# A minibinder against a Pirellulaceae BON domain-containing protein

The starting design was a 67-residue, four-helix minibinder set against a mostly helical face of a BON domain-containing protein from Pirellulaceae. Nothing was measured at the bench: all structures and effects described here were computed.

Target, possibly a single domain of the protein: MISSSMKDIRSRVVTALAASSNPRLRFIQVELDEEHENTVCLSGRVASFYQKQLAQELVRSIDSDVEVRNDLRVDDSTW

Starting design: SSKEIRIRKAALYKVVFSESITPEEIVKGLGEIELEILKLMLKMKKLTEEQRKRLEEVIEIYEKKNQ

Backbone model:
Amino acid sequence: MISSSMKDIRSRVVTALAASSNPRLRFIQVELDEEHENTVCLSGRVASFYQKQLAQELVRSIDSDVEVRNDLRVDDSTW
Amino acid sequence: SSKEIRIRKAALYKVVFSESITPEEIVKGLGEIELEILKLMLKMKKLTEEQRKRLEEVIEIYEKKNQ
Repeated sequence: MISSSMKDIRSRVVTALAASSNPRLRFIQVELDEEHENTVCLSGRVASFYQKQLAQELVRSIDSDVEVRNDLRVDDSTW
Repeated sequence: SSKEIRIRKAALYKVVFSESITPEEIVKGLGEIELEILKLMLKMKKLTEEQRKRLEEVIEIYEKKNQ
């Protein structure tokens, strides 16, 4: 069900998130959706809606044809 | 790498000019690498005056918060 190209995409997304100097993006969990072959699922907590949207757009910049399920929760801790 | 910078710049471009996200929300989550990319965008990309003002506002708020 999960192809090697999707495993490569997941790896590239994990690397891009880990390269961020913002530590919250390194802890985002990136999983492949077992029910949808061409879908990347993002889960975890981020500090702002900006980070939630940035993570989604990073996936799309890596591969524009991949579907993104954005399950990230915005943790409203004050800055 | 330059490929990682291009990927990150493309994502930032789509997010940072979104009117649904305030400059304060951007600063709240902005990392140092993303800050440097925004500064490069000011120098290298042709922006509308409105986009330029928004980037300058984000950078100004970030630097005041982090001094």

Binder helix 1 lay across target Y50, L54, E57, L58 and I62. Helix 2 and its flanking loops gathered around target S48 and Y50, while the start of helix 3 met the target's S20–N22 loop. Each variant was made from the template, the best design up to that point, and compared with it.

## Helix 1 and the periphery

Binder K3 sat close to the like charge of target R12, and the predicted effect of K3L was neutral. The leucine only grazed R12, and binder L12 lost its packing against target L54. The charge repulsion was probably a minor burden.

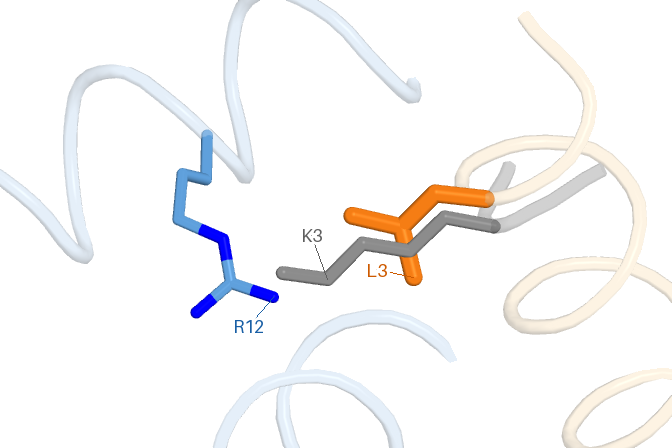
K3L beside target R12, with the old side chain in gray, the new one in orange and the target in blue. These views use one predicted model apiece and draw its polar contacts as dashes; some don't hold up in repeat predictions, and the text doesn't count them.

K65A shortened a helix 4 lysine that had no lasting contact with the target. It made no appreciable difference to the prediction. Alanine did not engage the target either, as expected of a position outside the interface.

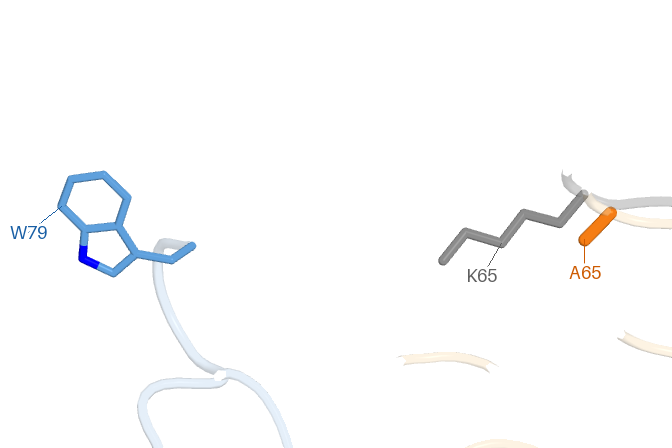
K65A, shown with target W79.

R8V, L12S and E32Y were tried together. Binder R8 had hydrogen-bonded to the backbone of target A16 and packed against S20 and L58, L12 had rested on target Y50 and L54, and the E32 backbone had bonded to target S21. The net predicted effect was neutral. The smaller V8 and S12 hardly reached the target, but Y32 leaned on target S21 and binder E4 settled against target T15, A16 and A19, perhaps offsetting the losses.

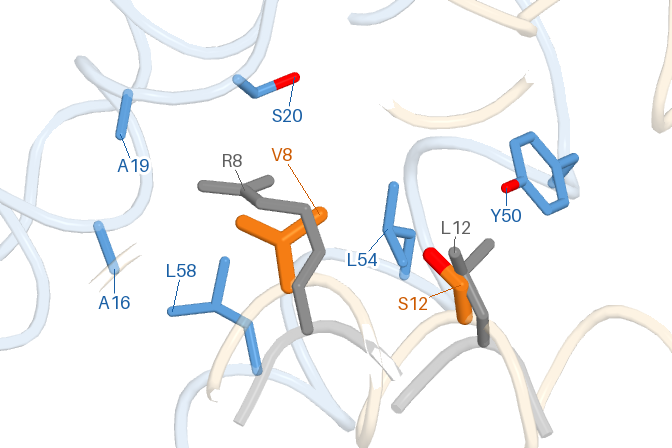
R8V and L12S with target A16, A19, S20, Y50, L54 and L58.

Another variant combined R8V with E25R and I26H in helix 2, where the E25 backbone had bonded to target S48 and I26 had packed against target Y50. The predicted effect was strongly negative, and the binder could not be placed reliably. Since R8V had been tolerated in other company, suspicion fell on helix 2, with its reversed charge and a more polar neighbor for the target's Y50 ring.

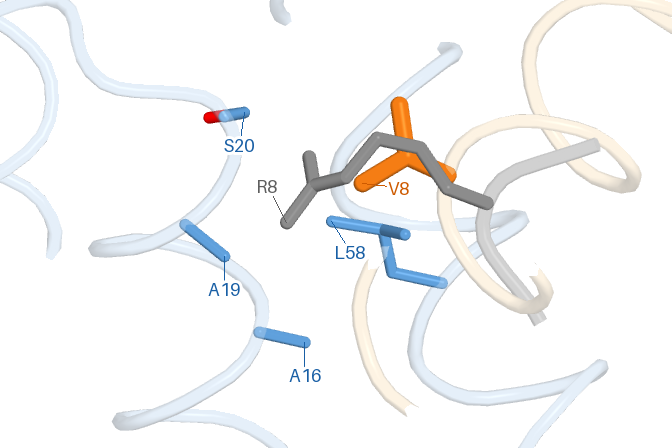
R8V with target A16, A19, S20 and L58.

L12V alone trimmed the binder leucine lying on target Y50 and L54. The prediction was essentially unchanged. Valine merely brushed both residues, suggesting that the leucine's close packing was dispensable.

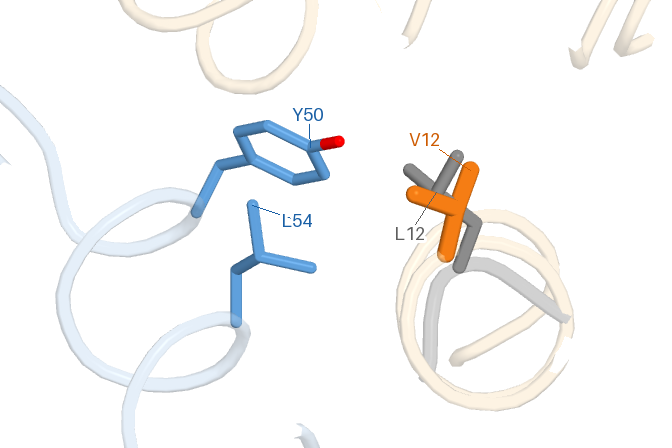
L12V facing target Y50 and L54.

A11I enlarged a binder alanine that sat against target E57 and L58, its backbone bonded to target S61. This had a large negative predicted effect. The binder shifted, bringing I11 onto target Y50, Q53, L54 and E57. Binder R8 and E34 found new hydrogen bonds, but I7, R8 and L12 lost their packing against target I62, S20 and L54, respectively. The helices probably lay too close here to admit a branched side chain.

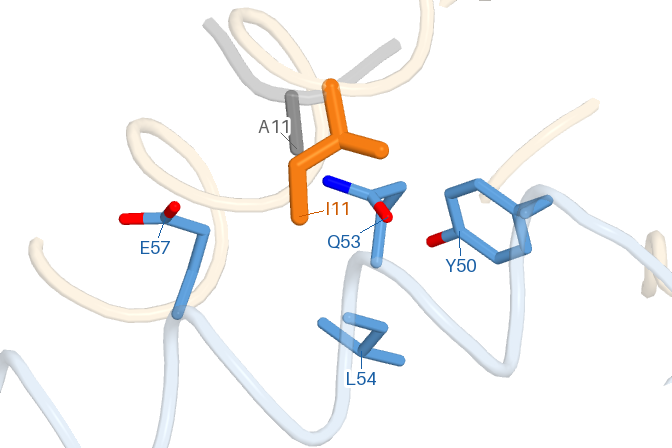
A11I with target Y50, Q53, L54 and E57, the old binder superimposed on the new pose.

K3A, L12Y and I61V changed the lysine near target R12, the leucine on target Y50 and L54, and a helix 4 residue with no regular target partner. Their joint predicted effect was strongly negative, leaving no dependable binding mode. A poorly accommodated tyrosine hydroxyl or altered packing within the binder might have been responsible, but the mutations were not separated.

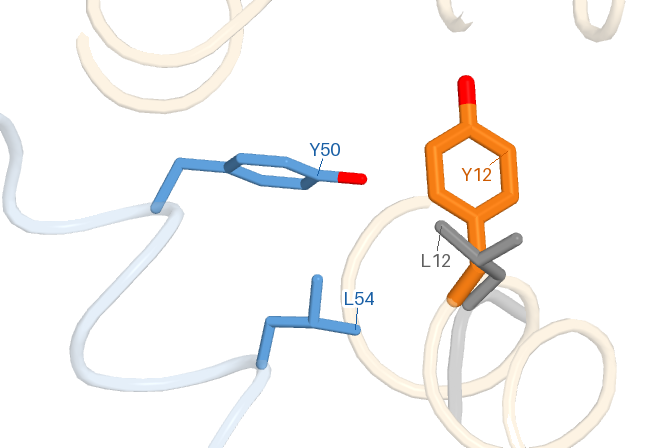
L12Y beside target Y50 and L54.

## Around the target's S20–N22 loop and Y50

R8K, I21L and I33E altered the arginine bonded to target A16, a loop residue on target Y50 and Q53, and a helix 3 residue on target S21. In the prediction, the effect was sharply negative. K8 bonded to target S20 and still met L58, L21 packed against target F49 and Y50, and E33 bonded to the target's S21 backbone. Binder E34 gained a bond to target Y50, but K28 came off target S48 and G29 lost its backbone bond to target Q51. The new bonds apparently could not make up for a loosened helix 2.

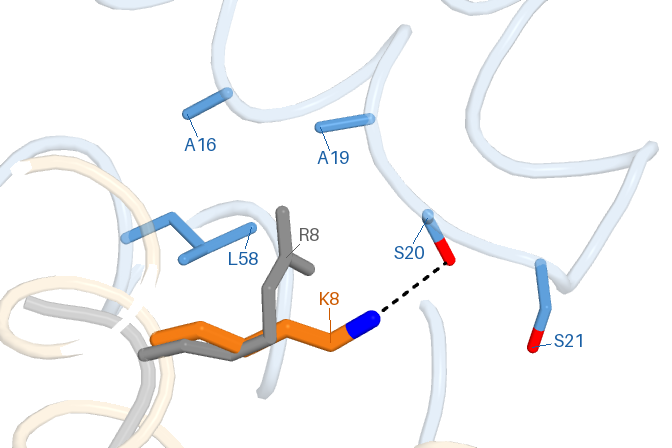
R8K among target A16, A19, S20, S21 and L58.

Binder E34 hydrogen-bonded to target S20. Shortening it with E34D had a neutral predicted effect. Aspartate only skimmed target Y50 and L54, while binder R8 took up a bond to target S20, which may have compensated.

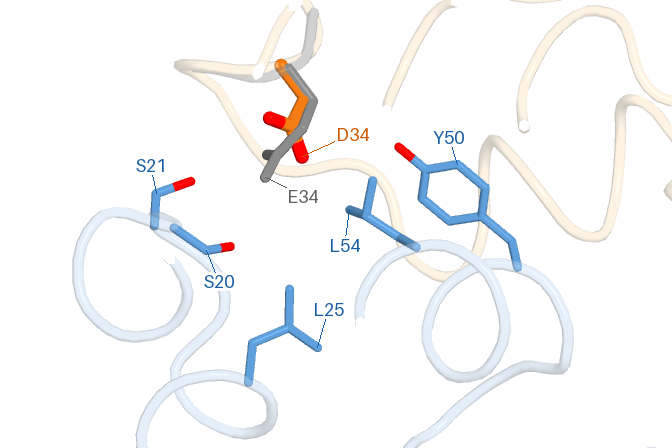
E34D with target S20, S21, L25, Y50 and L54.

R8F, V15Y and L30I replaced the arginine on target A16, S20 and L58, the valine nestled among target Y50, Q53, L54 and E57, and a loop leucine on target Y50. The predicted effect was heavily negative, with no well-defined complex. Crowding by tyrosine in the valine's snug site was a plausible cause, although the other mutations could have contributed.

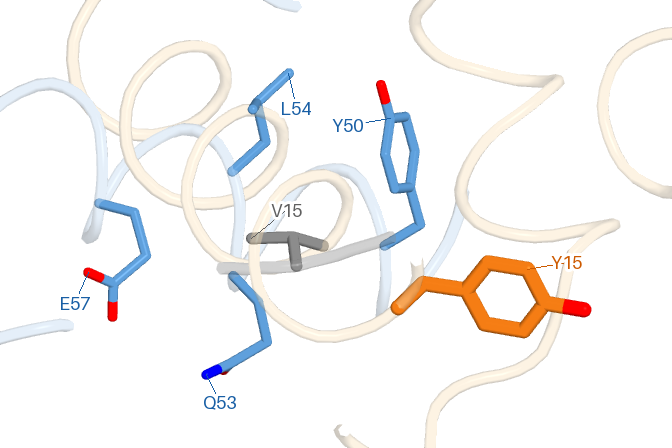
V15Y with target Y50, Q53, L54 and E57, the variant overlaid on the earlier design's pose.

K65R kept the charge at a binder position lacking stable target contact, and its predicted effect was negligible. Like alanine, arginine found no lasting partner. The starting design remained the template.

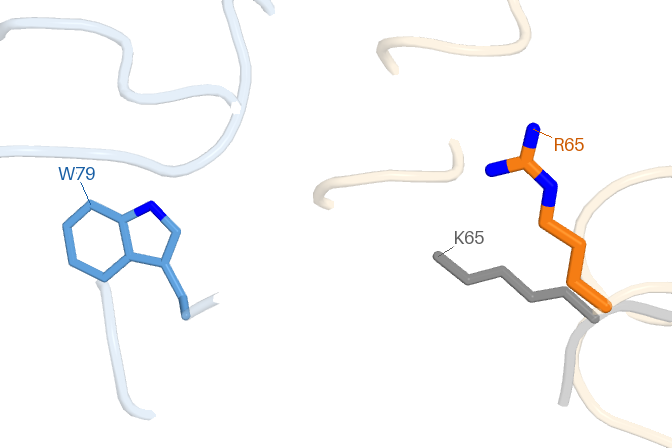
K65R, shown with target W79.

R8Y, L12F and G31D changed the arginine on target A16, S20 and L58, the leucine on target Y50 and L54, and a loop glycine that grazed target S21 and N22. The predicted effect was positive, and this variant became the template. Y8 packed against target S20 and L54, F12 against target Y50, and D31 against target S21. Binder E4 also reached target T15, E25 met target F49, and E34 bonded to target Y50. The aromatic rings may have covered the hydrophobic patch more fully, though no single mutation could be credited.

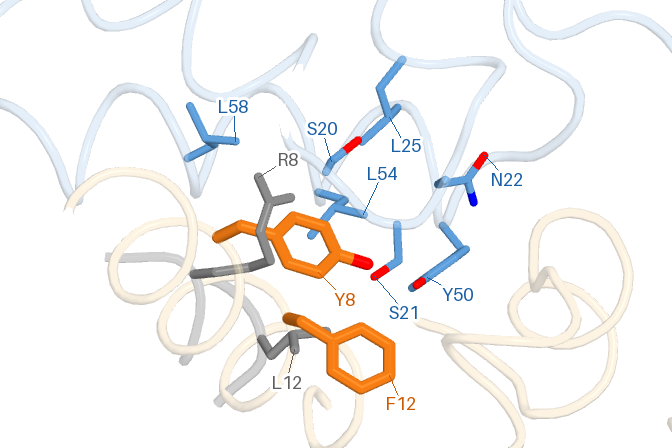
R8Y and L12F with target S20, S21, N22, Y50, L54 and L58.

On this template, the reversion Y8R came with L30I and I61K. Binder Y8 had lain on target S20 and L54, L30 had touched target Y50, and I61 had no regular target partner. A large negative predicted effect followed. R8 made only glancing contacts, while I30 stayed on target Y50. Binder I7 and E34 gained packing, but E25 lost its backbone bond to target S48. Losing the ring may have mattered, as may L30I or the change at binder position 61, both sites having been mutated in earlier variants that fared badly.

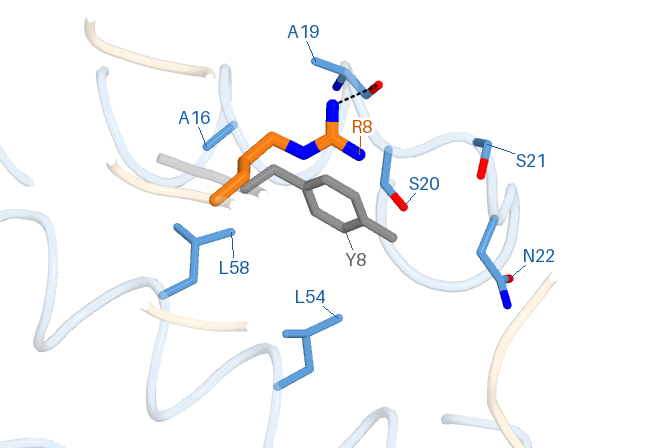
Y8R with target A16, A19, S20, L54 and L58.

I7M, S20W and I26W changed binder I7, which rested on target I62, binder S20, which brushed target F49, and binder I26, which packed against target Y50. The predicted effect was strongly negative, and the binder's position became uncertain. The tryptophans were perhaps too bulky for the space around target F49 and Y50, though I7M could not be cleared.

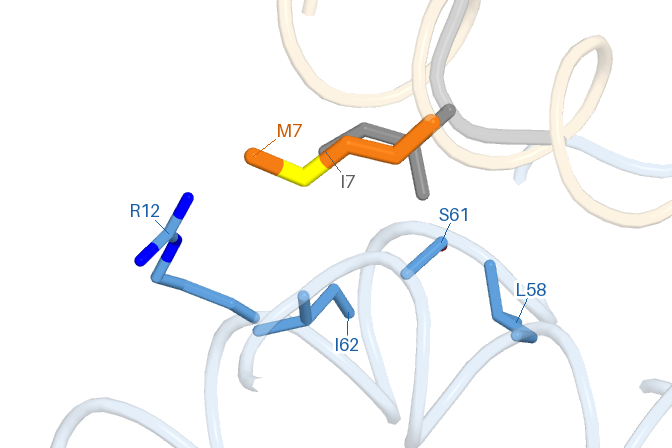
I7M with target R12, L58, S61 and I62.

F12D, D31T and E34S replaced the ring on target Y50, the aspartate on target S21 and the glutamate bonded to target Y50. Together they had a severely negative predicted effect and gave no trustworthy placement. Small residues at binder position 12 had been tolerated earlier, so a charge beside the hydrophobic patch, or the simultaneous changes at 31 and 34, seemed likelier causes than lost bulk alone.

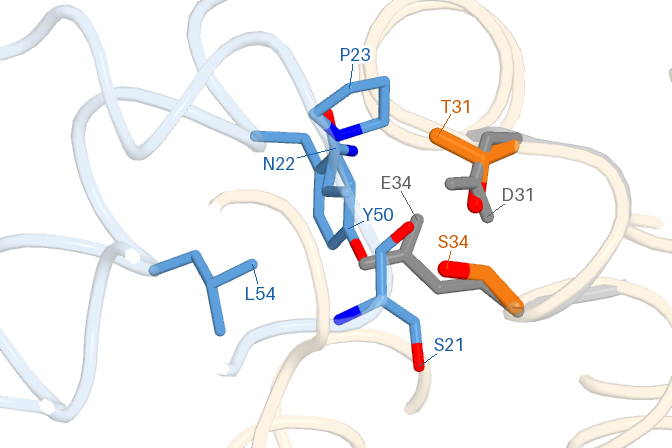
E34S and D31T with target S21, N22, P23, Y50 and L54, the variant overlaid on the earlier design's pose.

I33E was then tried alone, at the binder isoleucine resting on target S21. Its predicted effect was negative. Glutamate kept that packing and hydrogen-bonded to the serine, so the contacts did not explain the result. Adding an acid among binder D31, E32 and E34 may have caused repulsion.

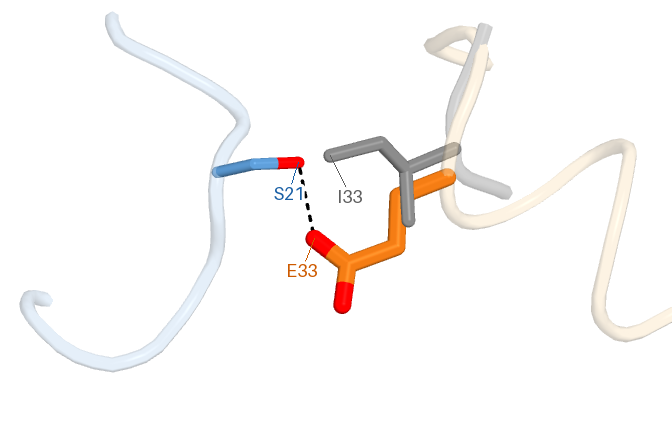
I33E next to target S21.

## The flank of helix 1

Y13I replaced a binder tyrosine that made no sustained contact with the target. The predicted effect was positive, and the mutation was carried forward. I13 did not engage the target either, but binder G29 gained a backbone bond to target S48 and E34 packed against target S21. The benefit was presumably indirect, perhaps through the way the binder's helices settled together.

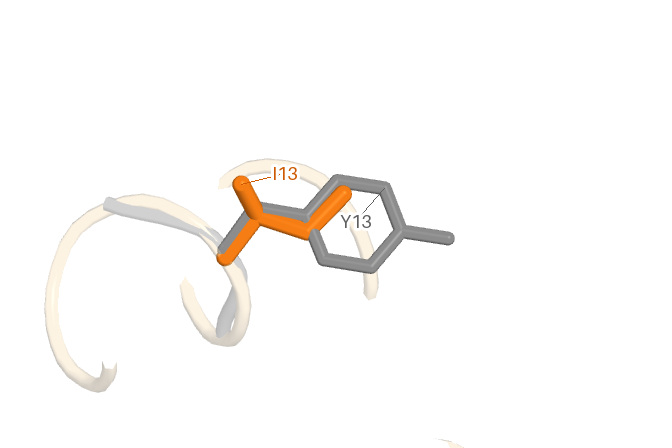
Y13I, with no target residue near enough to be drawn.

## The whole interface

The best design carried R8Y, L12F, Y13I and G31D. Its predicted improvement over the start was large, and its interface was modelled with confidence.

Final design: SSKEIRIYKAAFIKVVFSESITPEEIVKGLDEIELEILKLMLKMKKLTEEQRKRLEEVIEIYEKKNQ

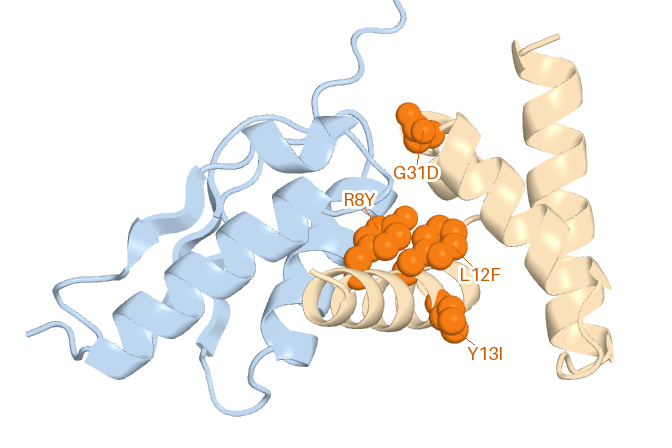
The final complex, with the target in pale blue, the binder in pale orange and the side chains that differ from the start as orange spheres.

The predictions favored a binder that surrounded target Y50 with hydrophobic side chains, here F12, V15, I21, I26 and L30. Along helix 1, they favored a small residue at 11 and, as part of a set with D31, aromatic rings at 8 and 12. Binder I7 covered target L58 and I62.

Polar contacts framed this patch in the favored design. The backbones of binder E25 and G29 held target S48, with G29 also bonding to target N22 and Q51, and binder E34 bonded to target N22 and Y50. Binder K14 and K28 formed salt bridges with target E57 and D76, respectively. Isoleucine was preferred to glutamate at binder position 33 and to tyrosine at 13, while single mutations at 3 and 65 mattered little.

The predictions argued most directly against bulk at binder position 11 and an acid at 33. With less certainty, because the mutations came in groups, they also disfavored rings at 15 and 26, isoleucine at 30, an acid at 12 and changes to binder I61.